Biochemist: A methionine sits amid the largely helical site on our target, RNA polymerase subunit sigma-70 from Clostridium. The target sequence is MAEMKNIFNLYRENKCKIENLKIEIENLRLNGVKENDVSIQMLILNINKLENENKRIDNKLKLLPENEYKVVKLVFIDGIDKKRVSKTIDRSIRQVDRILNKAAKKIII

Our first reference, a 69-residue minibinder, is QNEDDFSPEEKKIFREISELIAEMIRDGLAQQAYNALQGAKGGKYAAVVREVLRKFKDEFEAAGIEVKQ

This is the structural model for those sequences.
Amino acid sequence: MAEMKNIFNLYRENKCKIENLKIEIENLRLNGVKENDVSIQMLILNINKLENENKRIDNKLKLLPENEYKVVKLVFIDGIDKKRVSKTIDRSIRQVDRILNKAAKKIII
Amino acid sequence: QNEDDFSPEEKKIFREISELIAEMIRDGLAQQAYNALQGAKGGKYAAVVREVLRKFKDEFEAAGIEVKQ
Repeated sequence: MAEMKNIFNLYRENKCKIENLKIEIENLRLNGVKENDVSIQMLILNINKLENENKRIDNKLKLLPENEYKVVKLVFIDGIDKKRVSKTIDRSIRQVDRILNKAAKKIII
Repeated sequence: QNEDDFSPEEKKIFREISELIAEMIRDGLAQQAYNALQGAKGGKYAAVVREVLRKFKDEFEAAGIEVKQ
């Protein structure tokens, strides 16, 4: 469980970094920096790298059994409270925790 | 050779680009790294970009990319 929380902390951190890099690129463009400038191309590469890291996490999640994938996505990607997830999938909070624990044992990064 | 002829600013940019390109290739993103270098060939640091392409030619070819100078 702790390892899965760390993976999703990285996922959110990457999303924040991507947004900050997009703002940097837009500021350079507004200041007249051209697209063939190395500064813009390096920032684009960094965005692609972070997006690929998150894509790898997405792909690993898709390898989970469908019931585990749905719960992990709702809790950790969509950020939905476990009590609400419990209602959505018609399972107890304890059953939600068991599903998350099973998924956590299968996720390797 | 050509790296030895670079100004201090060009040497700094060469190192920074080379580090990022190496990371991208290790991560399986060689095509994206190559595309960015090609996109920057027409810019202010074209000579630096061409030298990075030369430095990583073997790595790009191992990834199935034919390197154009």

How is each binder mutant judged?

Structural biologist: Against the reference, meaning the best design so far. Every structure and effect comes from computer prediction, with nothing measured in a lab.

Biochemist: Binder Ala33, in helix 2, grazes target Leu45. Tell me plainly whether Ala33Arg helps or harms binding.

Structural biologist: It harms predicted binding. No reliable pose emerges, perhaps because arginine is too long and charged for this spot.

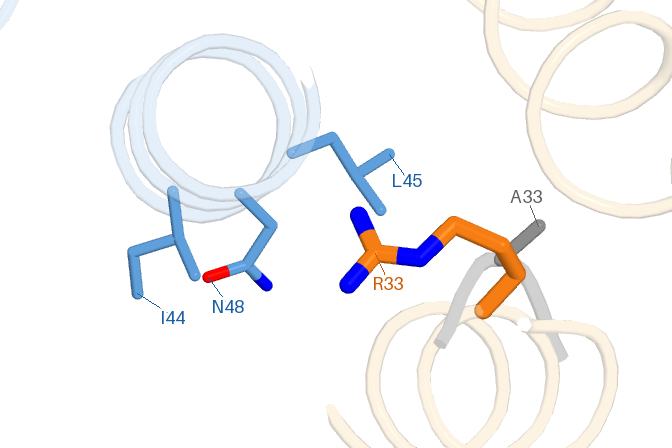
Ala33Arg appears near target Ile44, Leu45 and Asn48, with the old side chain gray, the new orange and target residues blue. In every panel, a dashed line is a polar contact in that particular model; only those that persist from model to model count as bonds in the text.

Biochemist: Binder Glu16, in helix 1, has no steady target contact. What does Glu16Val do to the strength of the complex?

Structural biologist: It is predicted to weaken it, leaving the pose uncertain. Contacts don't explain why, though valine generally suits helices poorly.

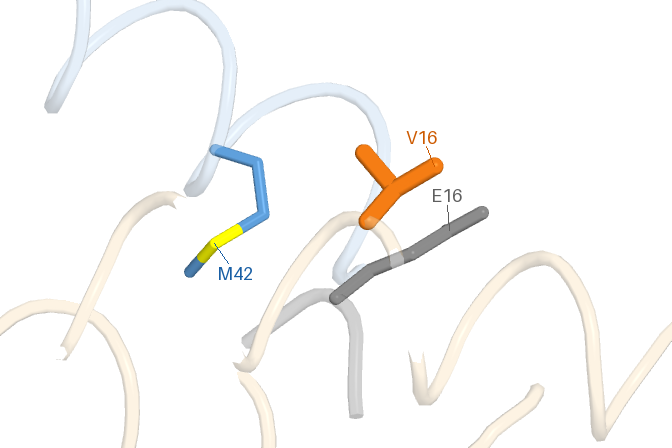
Glu16Val is shown with target Met42.

Biochemist: Binder Ile17, in helix 1, rests against target Val38 and Met42, while Ala62 in helix 3 has no steady partner. Could Ile17Leu + Ala62Glu boost affinity?

Structural biologist: Yes, the predicted gain is large, and both swaps enter the reference. Leu17 keeps the same partners and Glu62 gains none. Leucine may fit that hydrophobic patch better, but neither swap is tested alone.

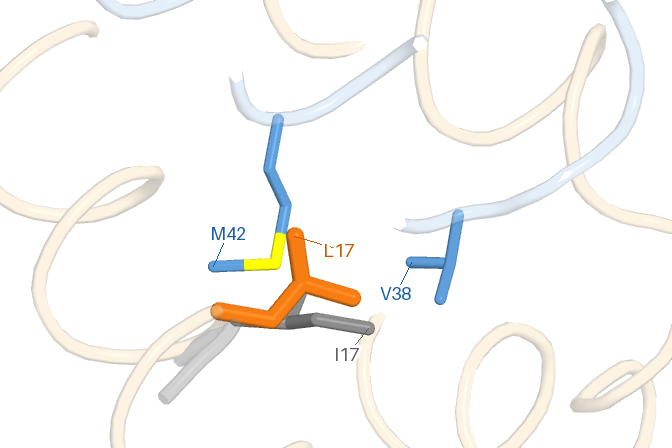
Ile17Leu is shown with target Val38 and Met42.

Biochemist: Binder Asp27 has a backbone hydrogen bond with target Arg56. Would you expect Asp27Glu to loosen the hold?

Structural biologist: No, the modelled hold is about the same, so Asp27 stays. The bond persists, apparently indifferent to the extra length.

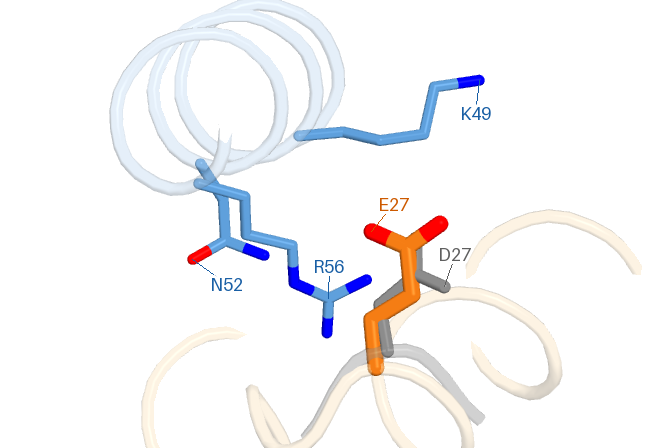
Asp27Glu is shown with target Lys49, Asn52 and Arg56.

Biochemist: Binder Leu29, in helix 2, meets target Asn52, and loop residue Gly43 brushes target Asn36. Does Leu29Phe + Gly43Ala help or harm?

Structural biologist: It greatly harms predicted binding. Phe29 keeps its partner and Ala43 settles against Asn36, while binder Leu17 loses target Val38. Either the ring's bulk or a stiffer loop could be responsible.

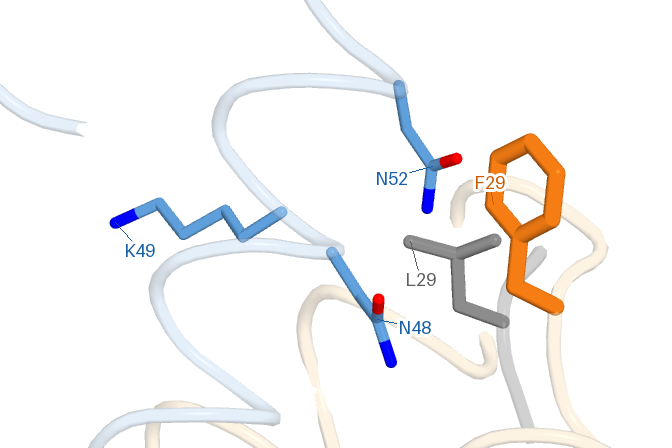
Leu29Phe is shown with target Asn48, Lys49 and Asn52.

Biochemist: Binder Glu23, in helix 1, forms a salt bridge with target Lys49. What does Glu23Asp do to the complex?

Structural biologist: Nothing notable is predicted, and Glu23 stays. The shorter acid still makes the bridge, which suggests either length serves.

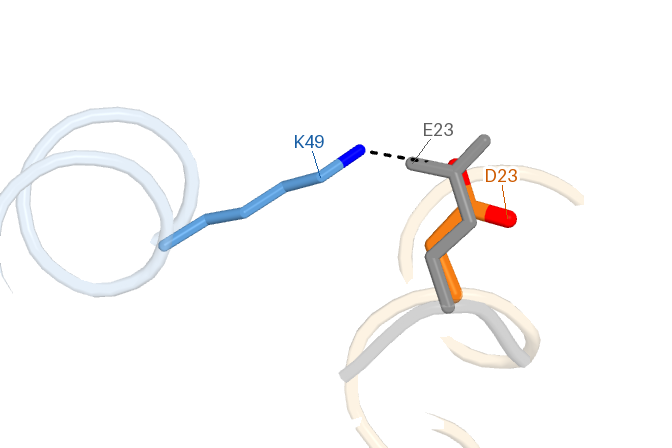
Glu23Asp is shown with target Lys49.

Biochemist: Binder Leu20, in helix 1, nestles against target Met42, Leu45 and Asn46. Could Leu20Asp boost affinity?

Structural biologist: No, predicted binding falls sharply, with no dependable pose. Burying a charge against methionine and leucine probably costs too much, since aspartate must shed its water.

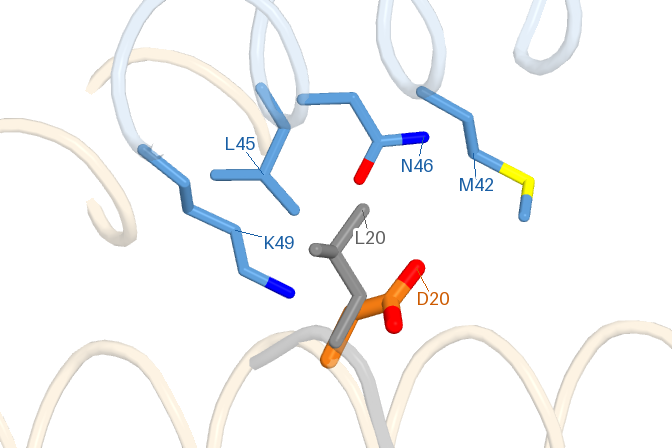
Leu20Asp is shown with target Met42, Leu45, Asn46 and Lys49.

Biochemist: Binder Glu23 pairs with target Lys49, and Gly42, ending helix 2, has a backbone hydrogen bond to target Asn36. Would Glu23Asp + Gly42Lys loosen the hold?

Structural biologist: No, the computed hold stays level, and the reference stands. The bridge survives, and Lys42 leans on Asn36 in place of the hydrogen bond, perhaps an even trade.

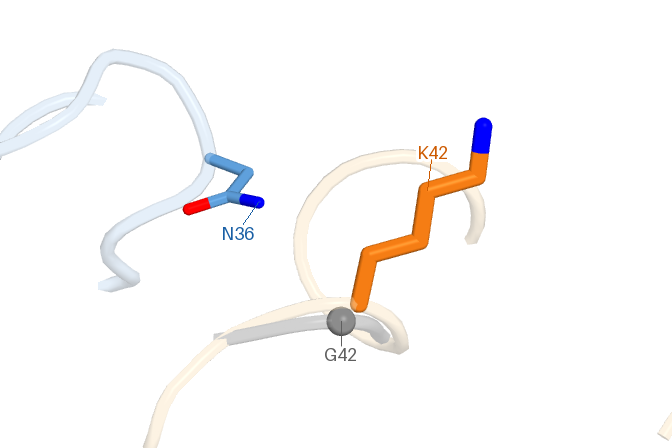
Gly42Lys is shown with target Asn36.

Biochemist: In this reference, binder Glu16 just reaches target Met42. Does Glu16Asp help or harm?

Structural biologist: Neither, really, in the prediction, so Glu16 remains. Aspartate keeps the charge and the faint touch. Binder Leu17 loses target Val38, suggesting that contact is dispensable.

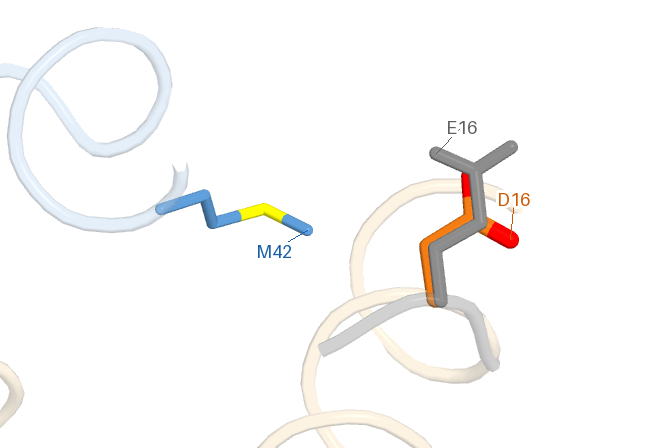
Glu16Asp is shown with target Met42.

Biochemist: Binder Glu16 skims target Met42, and Leu17 lies against target Val38 and Met42. What does Glu16Phe + Leu17Met do to the complex?

Structural biologist: It is predicted to weaken it greatly, and no trustworthy pose remains. An exposed ring or a floppier side chain on the patch might explain it, but their effects can't be separated.

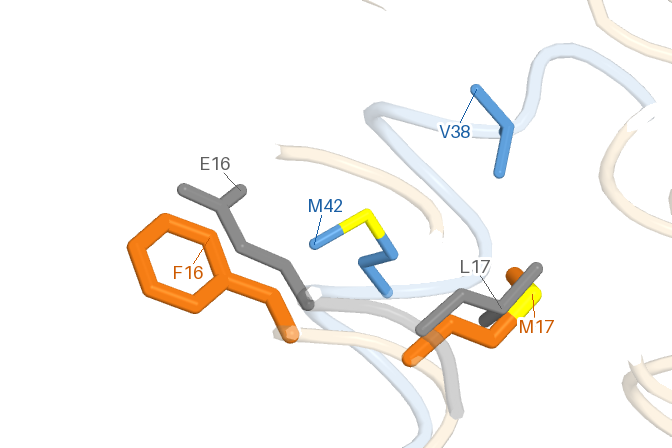
Glu16Phe + Leu17Met is shown with target Val38 and Met42.

Biochemist: Could Leu17Lys alone, facing those same two target residues, boost affinity?

Structural biologist: No, expected binding drops steeply, and the binder can't be placed reliably. That greasy patch likely offers nothing to offset lysine's charge.

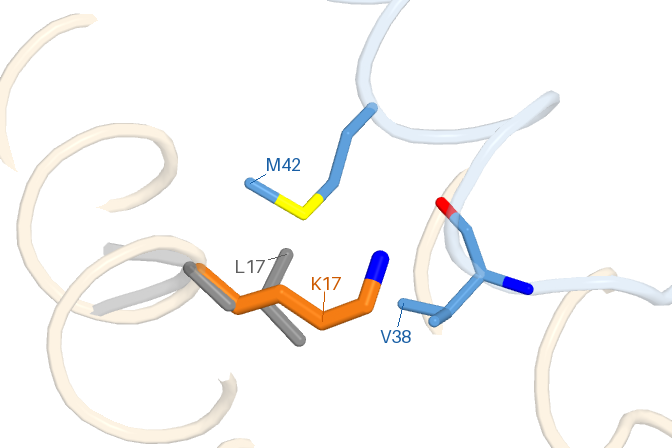
Leu17Lys, laid onto the earlier design's pose, is shown with target Val38 and Met42.

Biochemist: Binder Leu17 covers that patch, and Ala40 in helix 2 contacts target Gln41. Would you expect Leu17Arg + Ala40Thr to loosen the hold?

Structural biologist: Yes, the predicted hold is far looser, with no settled pose. Arginine probably shares lysine's problem, though threonine may also crowd its neighbours.

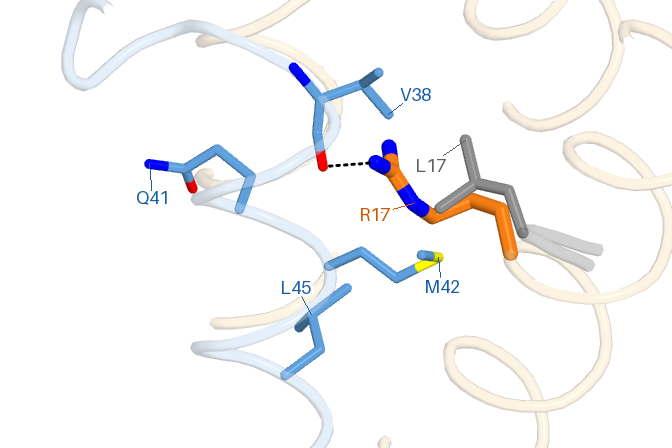
Leu17Arg is shown with target Val38, Gln41, Met42 and Leu45.

Biochemist: Binder Ile13, in helix 1, sits against target Val38, and Leu29 against target Asn52. Plainly, does Ile13Ser + Leu29Pro help or harm?

Structural biologist: It harms modelled binding. Both contacts fade and Leu17 loses Val38, although binder Gln32 now meets target Asn48 and hydrogen-bonds to Asn52. Lost packing or proline's strain on the helix may outweigh those gains.

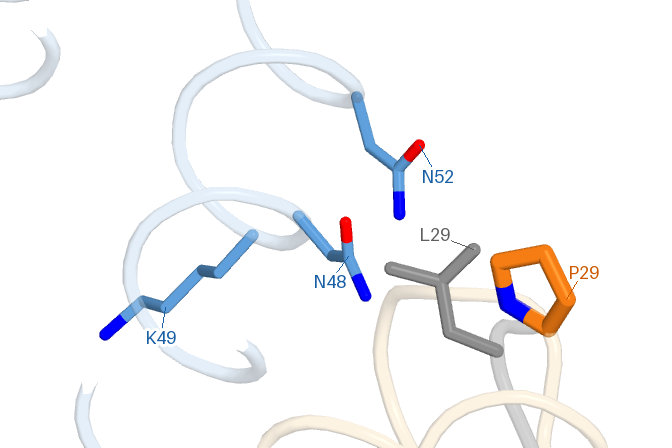
Leu29Pro is shown with target Asn48, Lys49 and Asn52.

Biochemist: Along binder helix 1, Leu17 touches target Val38 and Met42, and Met24 touches target Leu45 and Lys49. What does Leu17Trp + Met24Gln do to the complex?

Structural biologist: The prediction is a much weaker complex with no clear pose. Tryptophan may be too large, glutamine too polar, or both.

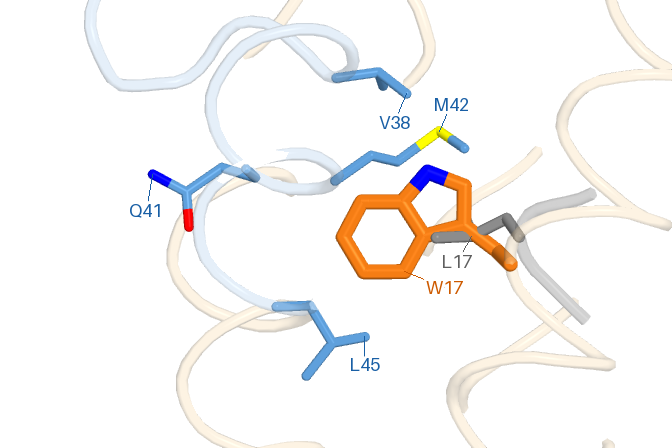
Leu17Trp is shown with target Val38, Gln41, Met42 and Leu45.

Biochemist: Binder Glu23 bridges to target Lys49, while Gly43 grazes target Asn36. Could Glu23Leu + Gly43Ala boost affinity?

Structural biologist: No, computed binding is far weaker. The bridge disappears, as do binder Leu17's contact with target Val38, Met24's with target Lys49 and Gly42's bond to target Asn36. Ala43 presses on Asn36 and binder Asp27 gains a salt bridge to target Arg56, apparently too little compensation. The lost charge and altered loop are both suspects.

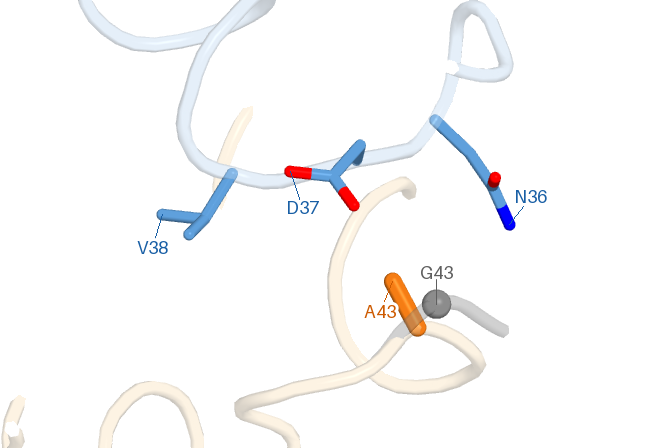
Gly43Ala is shown with target Asn36, Asp37 and Val38.

Biochemist: Binder Gly39, in helix 2, hardly reaches target Asn36. Would you expect Gly39Ile to loosen the hold?

Structural biologist: No, it tightens the predicted hold and joins the reference. Ile39 lies against target Asn36 and Gln41, probably filling empty space. Replacing glycine may also steady the helix.

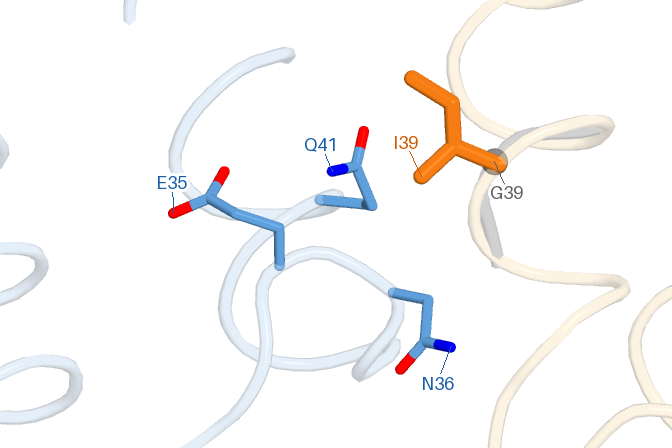
Gly39Ile is shown with target Glu35, Asn36 and Gln41.

Biochemist: Binder Ile39 now has those two partners, and Val49 in helix 3 brushes target Val38. Does Ile39Leu + Val49Ala help or harm?

Structural biologist: Neither, by prediction, so the reference stands. Leu39 keeps only target Gln41, and Ala49 has no steady contact. A similarly sized hydrophobe seems sufficient at 39.

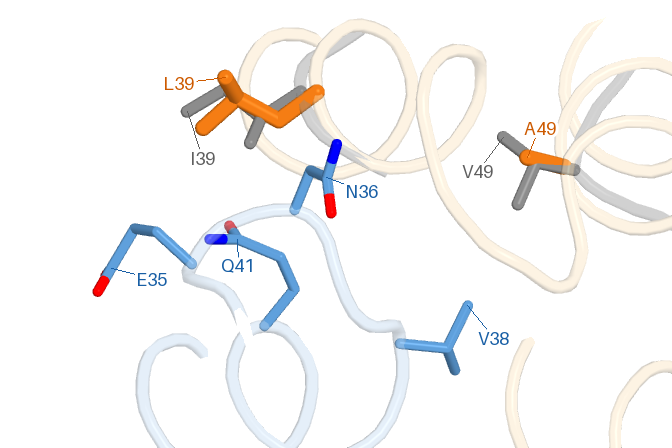
Ile39Leu + Val49Ala is shown with target Glu35, Asn36, Val38 and Gln41.

Biochemist: Binder Gly42 still has its backbone bond to target Asn36. What does Gly42Gln do to the complex?

Structural biologist: Nothing notable in the model, and Gly42 stays. The bond persists, presumably because it needs no particular side chain.

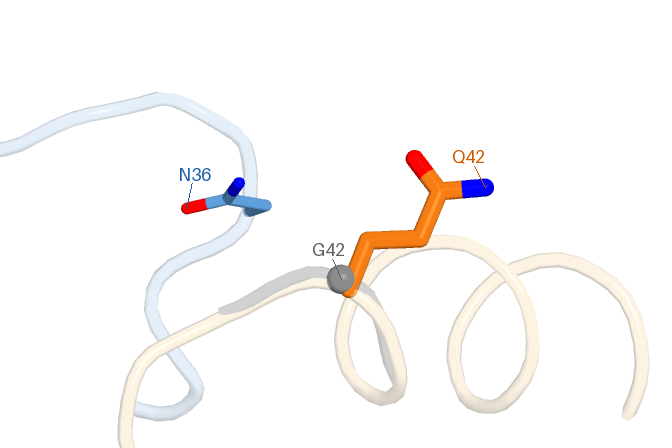
Gly42Gln is shown with target Asn36.

Biochemist: Binder Met24 rests on target Leu45 and Lys49, and Gly43 skims target Asn36. Could Met24Trp + Gly43Ser boost affinity?

Structural biologist: No, predicted binding falls a long way. Trp24 adds target Asn48 and Ser43 meets target Asp37, but binder Asp27 and Leu29 lose target Arg56 and Asn52, respectively. Tryptophan may prop that end open, or the loop may need glycine.

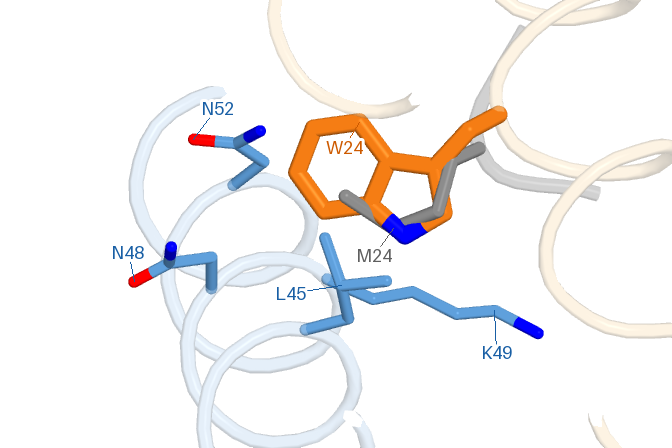
Met24Trp is shown with target Leu45, Asn48, Lys49 and Asn52.

Biochemist: Which design ranks best overall?

Structural biologist: The one carrying Ile17Leu + Gly39Ile + Ala62Glu, predicted to bind far better than the start, with a confidently modelled interface: QNEDDFSPEEKKIFRELSELIAEMIRDGLAQQAYNALQIAKGGKYAAVVREVLRKFKDEFEEAGIEVKQ

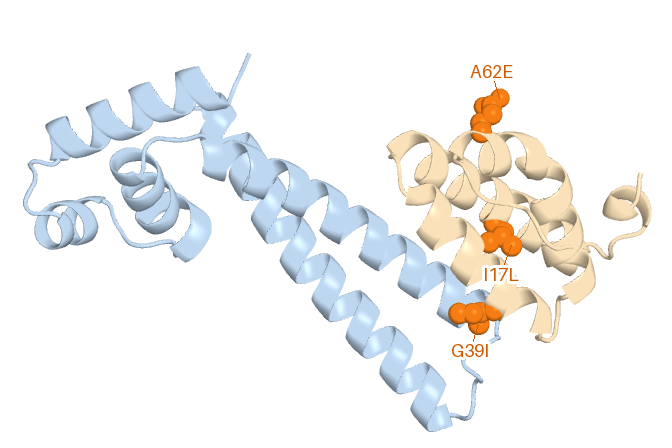
The whole final complex shows the target in pale blue, the binder in pale orange and side chains differing from the start as orange spheres.

Biochemist: So what does this target want from a binder?

Structural biologist: The predictions favor medium-sized hydrophobic side chains along helix 1, with binder Leu17, Leu20 and Met24 covering target Met42 and Leu45. On helix 2, they favor isoleucine or leucine at 39, joining binder Ala36 and Ala40 against target Gln41.

Around that core, either acid serves at binder 23 and 27, facing target Lys49 and Arg56. Binder Leu29 and Tyr45 rest on target Asn52 and Val38, and binder position 42 tolerates long polar side chains.

They disfavor charge at binder 17 or 20, arginine at 33 and valine at 16. Keeping binder Gly43 and avoiding large rings at 17, 24 and 29 also looks prudent, though that evidence comes only from paired swaps.